Researcher: How does an antibody grip a surface where acidic and basic side chains crowd together beside small nonpolar patches? That is the problem at this site on ribosome-binding factor A from Sorangium cellulosum.

Target: MSGVVKRATRVAERLREDLSNLLRDLRDPRIAGVLVSRVEITDDLQSAKVHVRHEFGAEDAAARRALLKGLEAASGRLRRDVARTMGLRVVPTLRFFYDEGPDAERRIEELLREIKDGSSGERS

Starting antibody Fv: VH: QVQLVQSGAEVKKPGASVKVSCKGSGYTFAYNYMHWVRQAPGQRLEWIGEINTFPRIAKYNQKFKGRVTLTVDISASTAYMELSSLRSEDTAVYYCARTNSDYDGAVFDIWGQGTLVTVSS VL: DVVMTQSPLSLPVTPGEPASISCRSSQSLVAYSGGNRLNWYLQKPGQSPQLLIYGASNRFSGVPDRFSGSGSGTDFTLKISRVEAEDVGVYYCMQGLQSPYTFGQGTKVEIK

Modelled complex:
């Protein structure tokens, strides 16, 4: 039991590092500025949730959708590259999700600034 | 067919600015990087910078230290390079060139015809 | 910056004969995913550059098979098996691995 959990955790961390390096090599504009925040692997090691964000987070929802589309388009290639670089014969399927954490923090900071500006005067 | 068509030759005085346009056709403009490369007379090619069209992120050769600005107008399928504080050493042919997602690394598969910028007093 | 060095800088050739151009980089051009980020361009007289070879050895669409690229790491070669009159111009290698992207000095190929 604990040996399986430890292996899944190590595979997830290696996959995060490997994907981070592989994504920097890609020249798809949709993927530009991507960072891999974390990777979560299912217990059976067949599927991985890959959480991503922009390095310099933007509030542009269209850019987030484009990023996920570019990653999905690249998923087959990424799995083949992972198999080669990590020496795996079977690589988990990759599912990509946008990591809202950093952008949520920025949004909170923006809202706090708006409240502060509103309490001191109207914006013209 | 895929084409990049640039604006015409420019003659400028030192200290002025120039803005060169590059219009793409025959492909989906929004899924490509546009690069700018120059060639002074008798010199090798020199990379100036790149801009992806979506999300709009530009990267520059530090040699130009804030004198260059790259922009795009996606609806017009046009990229622009503006170079300010012109010097005689900036006299060159300026090219736009694209890289798309089908290539690994920066690969310039289509080039514009070039725009001669002459800087003289 | 990655320095790209070509040799020879001038290459007079007889039509029908082979030609070979060397390109050396100051550091490895192998990306993390594998593969060499080395490209070859030809600039014919009065024209803009055109892509010949990408990824060290892949011919661009429409490029004749008399052109071939080889090499790995820091040492690369462009070969023309039989030079034709239309092959005259300046050949540039370029590293596409990291910005600023950099070109070699050029090799001028001309008919002697």
């Amino acid at each position: 039991m604990s040996g399986v959990v430890k292996r899944a955790t190590r595979v997830a961390e290696r996959l995060r590092e490997d994907l981070s390096n592989l994504l920097r090599d890609l020249r798809d504009p949709r993927i530009a500025g991507v960072l891999v925040s974390r990777v979560e692997i299912t217990d059976d090691l067949q599927s991985a949730k890959v959480h991503v964000r922009h390095e310099f987070g933007a509030e542009d929802a269209a850019a987030r959708r484009a990023l996920l589309k570019g990653l999905e388009a690249a998923s087959g290639r990424l799995r083949r590259d992972v198999a080669r670089t990590m020496g795996l014969r079977v690589v988990p399927t990759l599912r990509f999700f946008y990591d809202e954490g950093p952008d949520a923090e920025r949004r909170i900071e923006e809202l706090l600034r708006e409240i502060k500006d509103g309490s001191s005067g109207e914006r013209s | 067919q895929v084409q990049l068509v640039q604006s015409g030759a420019e003659v400028k005085k030192p200290g002025a600015s120039v803005k060169v346009s590059c219009k793409g056709s025959g492909y989906t403009f929004a899924y490509n990087y546009m690069h700018w490369v120059r060639q002074a007379p008798g010199q090798r090619l020199e990379w100036i910078g790149e801009i992806n069209t979506f999300p709009r992120i530009a990267k520059y050769n530090q040699k130009f230290k804030g004198r260059v600005t790259l922009t795009v107008d996606i609806s017009a399928s046009t990229a622009y390079m503006e170079l300010s504080s012109l010097r005689s050493e900036d006299t060159a042919v300026y090219y736009c060139a694209r890289t798309n997602s089908d290539y690994d690394g920066a690969v310039f598969d289509i080039w514009g015809q070039g725009t001669l910028v002459t800087v003289s007093s | 910056d990655v320095v790209m060095t070509q040799s020879p800088l001038s290459l007079p050739v007889t039509p029908g004969e082979p030609a070979s151009i060397s390109c050396r980089s100051s550091q490895s051009l192998v990306a993390y995913s594998g593969g060499n980020r080395l490209n070859w361009y030809l600039q014919k007289p009065g024209q803009s550059p055109q892509l010949l070879i990408y990824g060290a050895s892949n011919r661009f669409s429409g490029v004749p098979d008399r052109f071939s690229g080889s090499g790995s790491g820091t040492d690369f070669t462009l070969k023309i098996s039989r030079v034709e009159a239309e092959d005259v111009g300046v050949y540039y290698c370029m590293q596409g691995l990291q910005s600023p992207y950099t070109f070699g000095q050029g090799t001028k190929v001309e008919i002697k």

Modeller: It has to pair charges while fitting against helices and loops. The structures and binding outcomes here are all computed estimates, with nothing measured. Numbering is sequential along each chain, and each variant is compared with the parent, the best design so far.

Researcher: What does light-chain Ser33Phe do? This CDR-L1 serine hydrogen-bonds to target Asp25 and Arg84.

Modeller: It is predicted to impair binding. No reliable pose emerges, so I can only infer that the bulky ring suits this polar spot poorly.

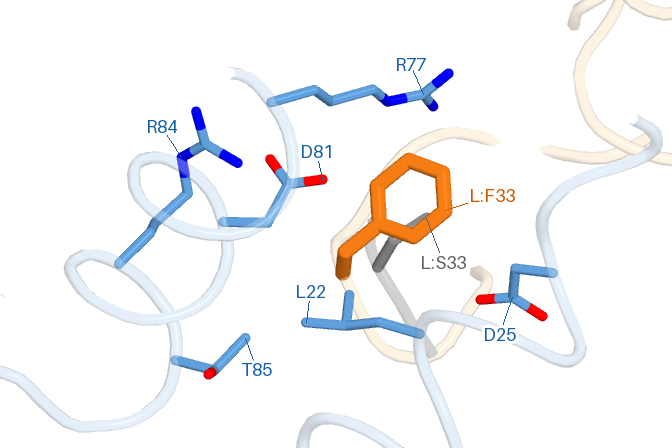
Light-chain Ser33Phe, with the old side chain gray, the new one orange, and target residues including Asp25 and Arg84 blue. These views use one predicted model apiece and draw its polar contacts as dashes; only those that persist from model to model count as bonds in the text.

Researcher: And light-chain Ser33Lys, replacing the same serine?

Modeller: It ranks about level. Lysine forms a salt bridge with target Asp81 but approaches the positive Arg77, so attraction and repulsion may cancel as neighbouring contacts shift.

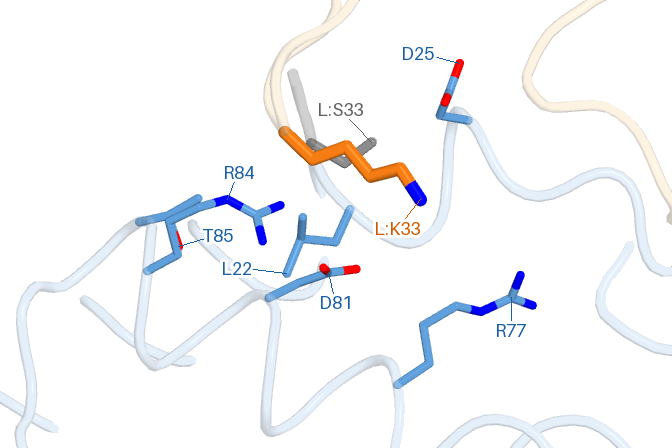
Light-chain Ser33Lys with target Asp25, Arg77 and Asp81.

Researcher: What about light-chain Ser33Asn?

Modeller: Predicted binding is essentially unchanged. Asparagine hydrogen-bonds to target Asp81 and Arg84, apparently trading one acidic partner for another. Serine stays.

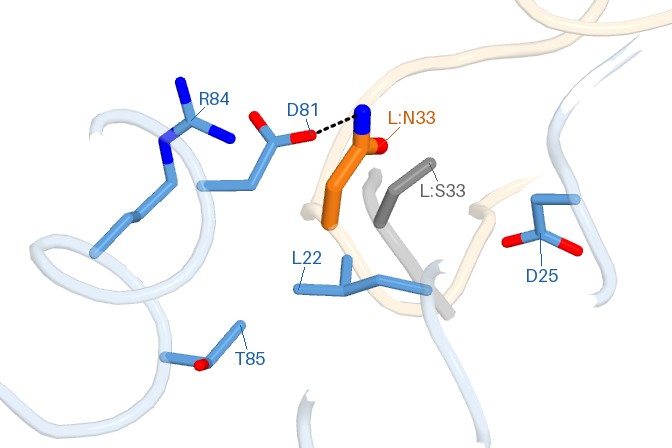
Light-chain Ser33Asn with target Asp25, Asp81 and Arg84.

Researcher: In CDR-H3, heavy-chain Asn100 grazes target Arg27, and heavy-chain Ser101 rests against target Asp28. How do Asn100Asp and Ser101Pro fare together?

Modeller: The predicted effect is neutral, so neither is kept. The aspartate finds no lasting partner and the proline lies against target Pro29, which may simply exchange one modest contact for another.

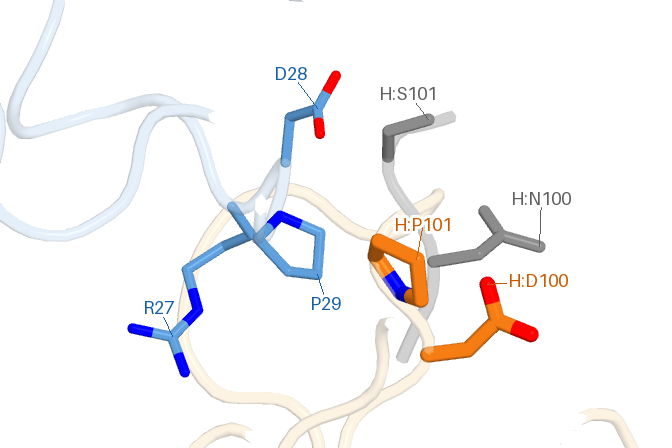
Heavy-chain Asn100Asp and Ser101Pro with target Arg27, Asp28 and Pro29.

Researcher: And heavy-chain Ser101His alone?

Modeller: It ranks alongside the parent, which stays. Histidine touches both target Asp28 and Pro29, but the extra reach seems to earn little.

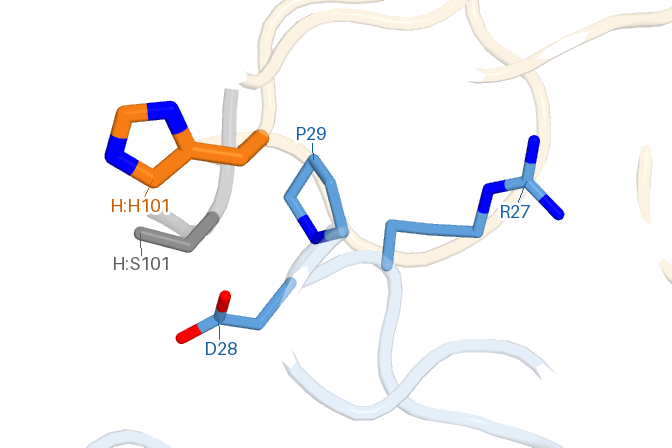
Heavy-chain Ser101His with target Arg27, Asp28 and Pro29.

Researcher: Take heavy-chain Asn52Ile with light-chain Ala31Tyr. The asparagine brushes target Pro29 and Ala32, and the alanine just reaches target Asp25.

Modeller: This variant is predicted to bind worse, and its placement is uncertain. Larger side chains might crowd the interface, but neither change can be singled out.

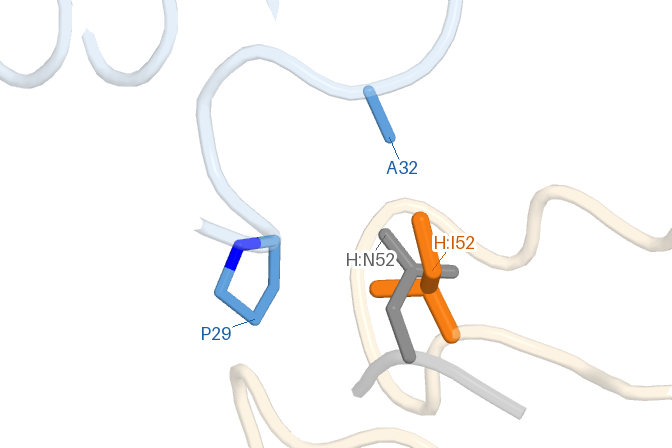
Heavy-chain Asn52Ile with target Pro29 and Ala32.

Researcher: What of heavy-chain Phe54His with light-chain Tyr32Lys? The phenylalanine covers target Ala62, Ala63 and Ala66. The tyrosine lies along target Asp18, Asn21 and Leu22, with hydrogen bonds to Asp18 and Asp25.

Modeller: It ranks far lower, with no dependable pose. Replacing rings that rest on helices with more polar side chains plausibly costs packing, though each change's share is unknown.

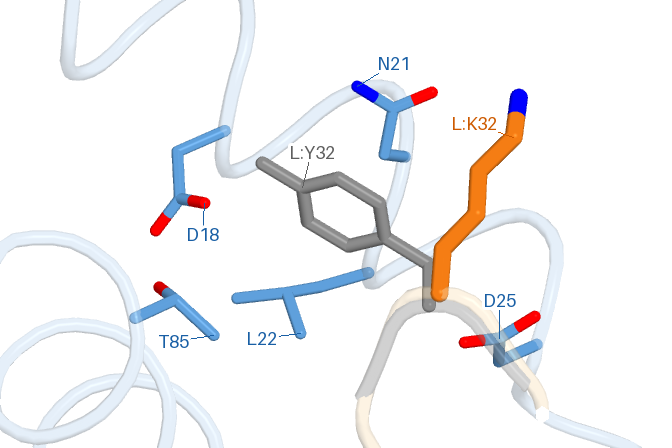
Light-chain Tyr32Lys, laid onto the parent's pose, with target Asp18, Asn21, Leu22 and Asp25.

Researcher: Heavy-chain Thr53, in CDR-H2, has no consistent target contact. What happens with Thr53Pro?

Modeller: It is predicted to improve binding and becomes the parent. Proline settles against target Pro29. Elsewhere, heavy-chain Ser101 and Asp102 gain backbone hydrogen bonds to target Arg77. Light-chain Arg37 leaves that arginine's vicinity and pairs with target Asp25, while light-chain Tyr32 and Ser33 lose their backbone bonds to that aspartate. The benefit may come from both local packing and a reseated interface.

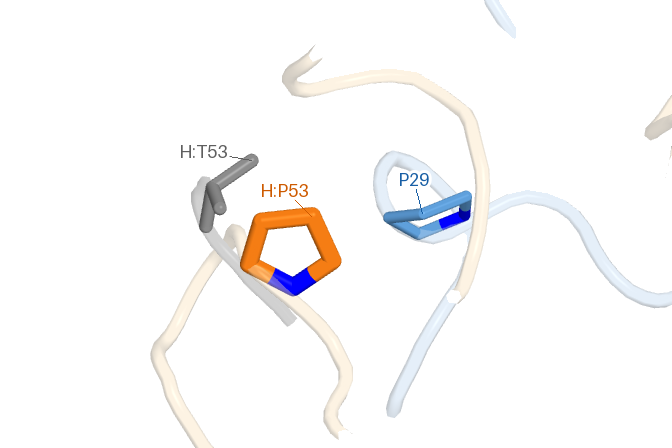
Heavy-chain Thr53Pro with target Pro29.

Researcher: On this parent, heavy-chain Phe54 contacts target Ala63 and Ala66, and heavy-chain Thr99 leans on target Arg27. What do Phe54Leu and Thr99Asn do together?

Modeller: The predicted effect is positive, and both carry forward. Leucine lies against target Pro29 and Arg30, while asparagine hydrogen-bonds to target Arg27. Closer engagement of this stretch is a likely reason, but either change could be responsible.

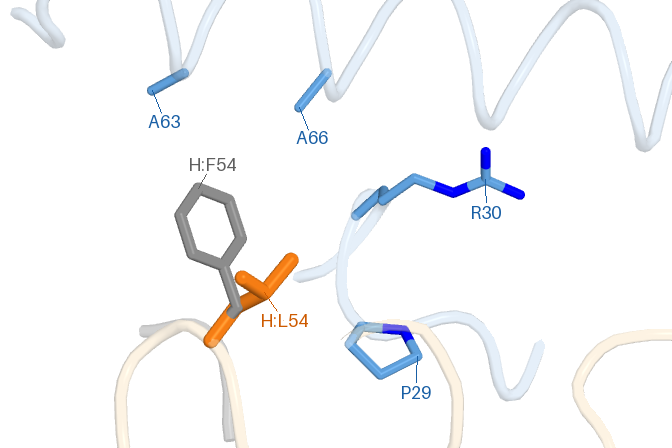
Heavy-chain Phe54Leu with target Pro29, Arg30, Ala63 and Ala66.

Researcher: How about light-chain Gly35Arg? The glycine only skims target Arg84.

Modeller: It ranks higher and is kept. The arginine forms a salt bridge with target Asp81 and rests against Arg84. That pairing presumably outweighs the nearby positive charges of target Arg80 and Arg84, and the loss of light-chain Tyr101's hydrogen bond to target Arg27.

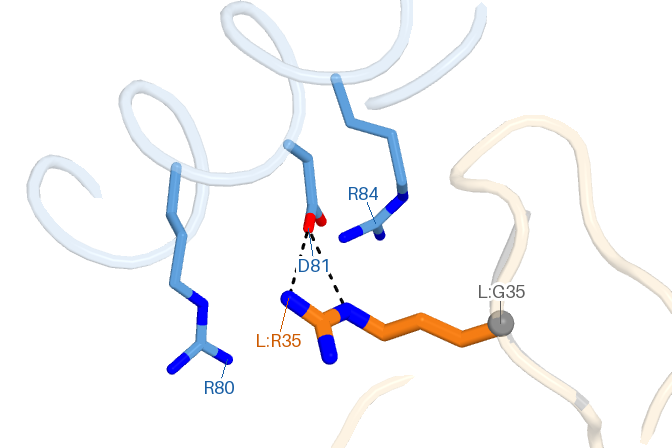
Light-chain Gly35Arg with target Arg80, Asp81 and Arg84.

Researcher: Heavy-chain Ser101 now touches target Asp28 and has a backbone hydrogen bond to target Arg77. What does Ser101Tyr give?

Modeller: A variant predicted to bind worse, so serine remains. Tyrosine still meets target Asp28, but the Arg77 bond disappears, as does a backbone bond between heavy-chain Gly105 and target Asp25. The large ring may displace CDR-H3.

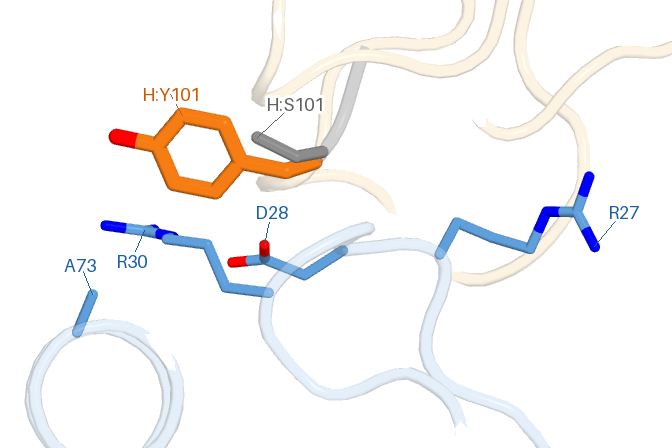
Heavy-chain Ser101Tyr with target Arg27, Asp28, Arg30 and Ala73.

Researcher: And heavy-chain Ala30Val, where the CDR-H1 alanine scarcely reaches target Pro29?

Modeller: The ranking hardly moves, and the parent stands. Valine is just as peripheral, which probably explains it, although heavy-chain Ser101 loses contact with target Asp28.

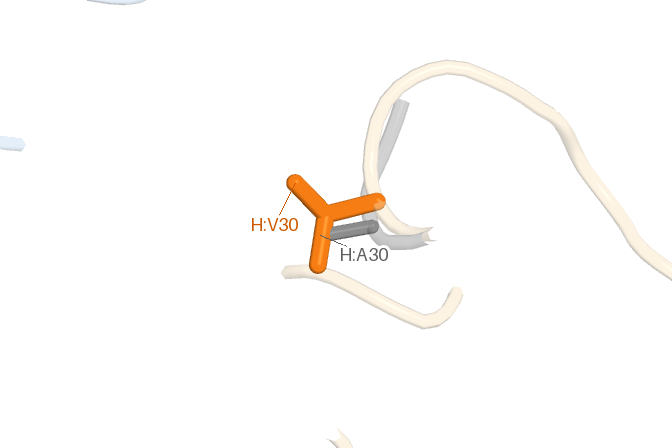
Heavy-chain Ala30Val, with no target residue close enough to draw.

Researcher: Consider heavy-chain Leu54Phe, Pro55Lys and Asp104Gly with light-chain Arg37Leu. The old leucine contacts target Pro29 and Arg30, and the proline has no stable partner. The aspartate touches target Leu26 and pairs with Arg77, but lies near Asp81. The light-chain arginine pairs with target Asp25.

Modeller: Together they are predicted to bind better, and all are kept. The restored phenylalanine spans target Pro29, Arg30 and Ala66. The lysine lies against target Ala32 and forms a salt bridge with Glu59. The glycine only grazes the target, and the light-chain leucine makes no sustained contact.

Heavy-chain Asn52 gains a hydrogen bond to the backbone of target Pro29, and light-chain Arg35 rests against target Arg77 despite their like charges. Heavy-chain Ser101 loses its contacts with target Asp28 and Arg77. A better CDR-H2 fit and less repulsion near target Asp81 may outweigh the lost salt bridges, but no single change can take the credit.

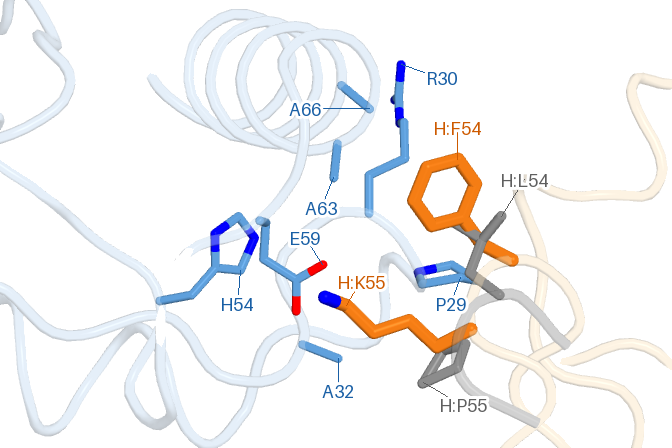
Heavy-chain Leu54Phe and Pro55Lys with target Pro29, Arg30, Ala32, Glu59 and Ala66.

Researcher: What does light-chain Gly34Thr do? That glycine makes only glancing contact with target Arg84.

Modeller: It ranks about the same and is not kept. Threonine hydrogen-bonds to target Arg84, perhaps only repaying the cost of displacing water.

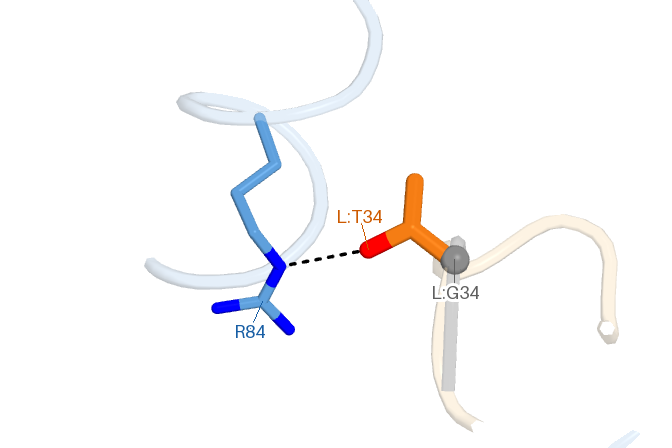
Light-chain Gly34Thr with target Arg84.

Researcher: Which design ranks highest overall?

Modeller: The one carrying heavy-chain Thr53Pro, Pro55Lys, Thr99Asn and Asp104Gly with light-chain Gly35Arg and Arg37Leu. It ranks far higher than the start, and its interface is predicted with confidence.

Its sequence: VH: QVQLVQSGAEVKKPGASVKVSCKGSGYTFAYNYMHWVRQAPGQRLEWIGEINPFKRIAKYNQKFKGRVTLTVDISASTAYMELSSLRSEDTAVYYCARNNSDYGGAVFDIWGQGTLVTVSS VL: DVVMTQSPLSLPVTPGEPASISCRSSQSLVAYSGRNLLNWYLQKPGQSPQLLIYGASNRFSGVPDRFSGSGSGTDFTLKISRVEAEDVGVYYCMQGLQSPYTFGQGTKVEIK

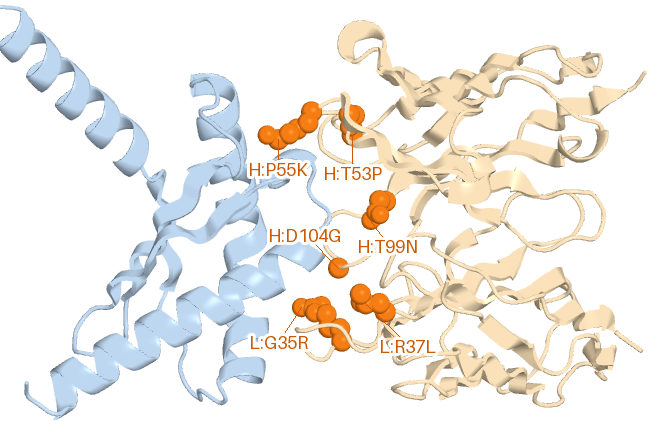
The whole final complex, with the target pale blue, the binder pale orange, and side chains that differ from the start as orange spheres.

Researcher: So what does this target want from a binder?

Modeller: The predictions favor rings around target Pro29 and Arg30, supplied by heavy-chain Tyr31, Tyr33, Pro53 and Phe54. Polar partners complete that patch: heavy-chain Glu50 and Asn99 hold target Arg27, and heavy-chain Asn52 bonds to the target backbone. Light-chain Tyr32 offers both a ring and a hydrogen bond to the helix bearing target Asp18.

They also favor long positive side chains that reach acids: light-chain Arg35 for target Asp81 and, with evidence only from a combined change, heavy-chain Lys55 for target Glu59. CDR-H3 contributes backbone hydrogen bonds, from heavy-chain Asp102 to target Arg77 and from heavy-chain Gly105 to target Asp25.

They argue against phenylalanine at light-chain 33, where polar side chains are tolerated, and tyrosine at heavy-chain 101. They also disfavor heavy-chain Asn52Ile paired with light-chain Ala31Tyr, and especially heavy-chain Phe54His paired with light-chain Tyr32Lys. On this mixed-charge surface, an added hydrogen bond or salt bridge does not always improve predicted binding.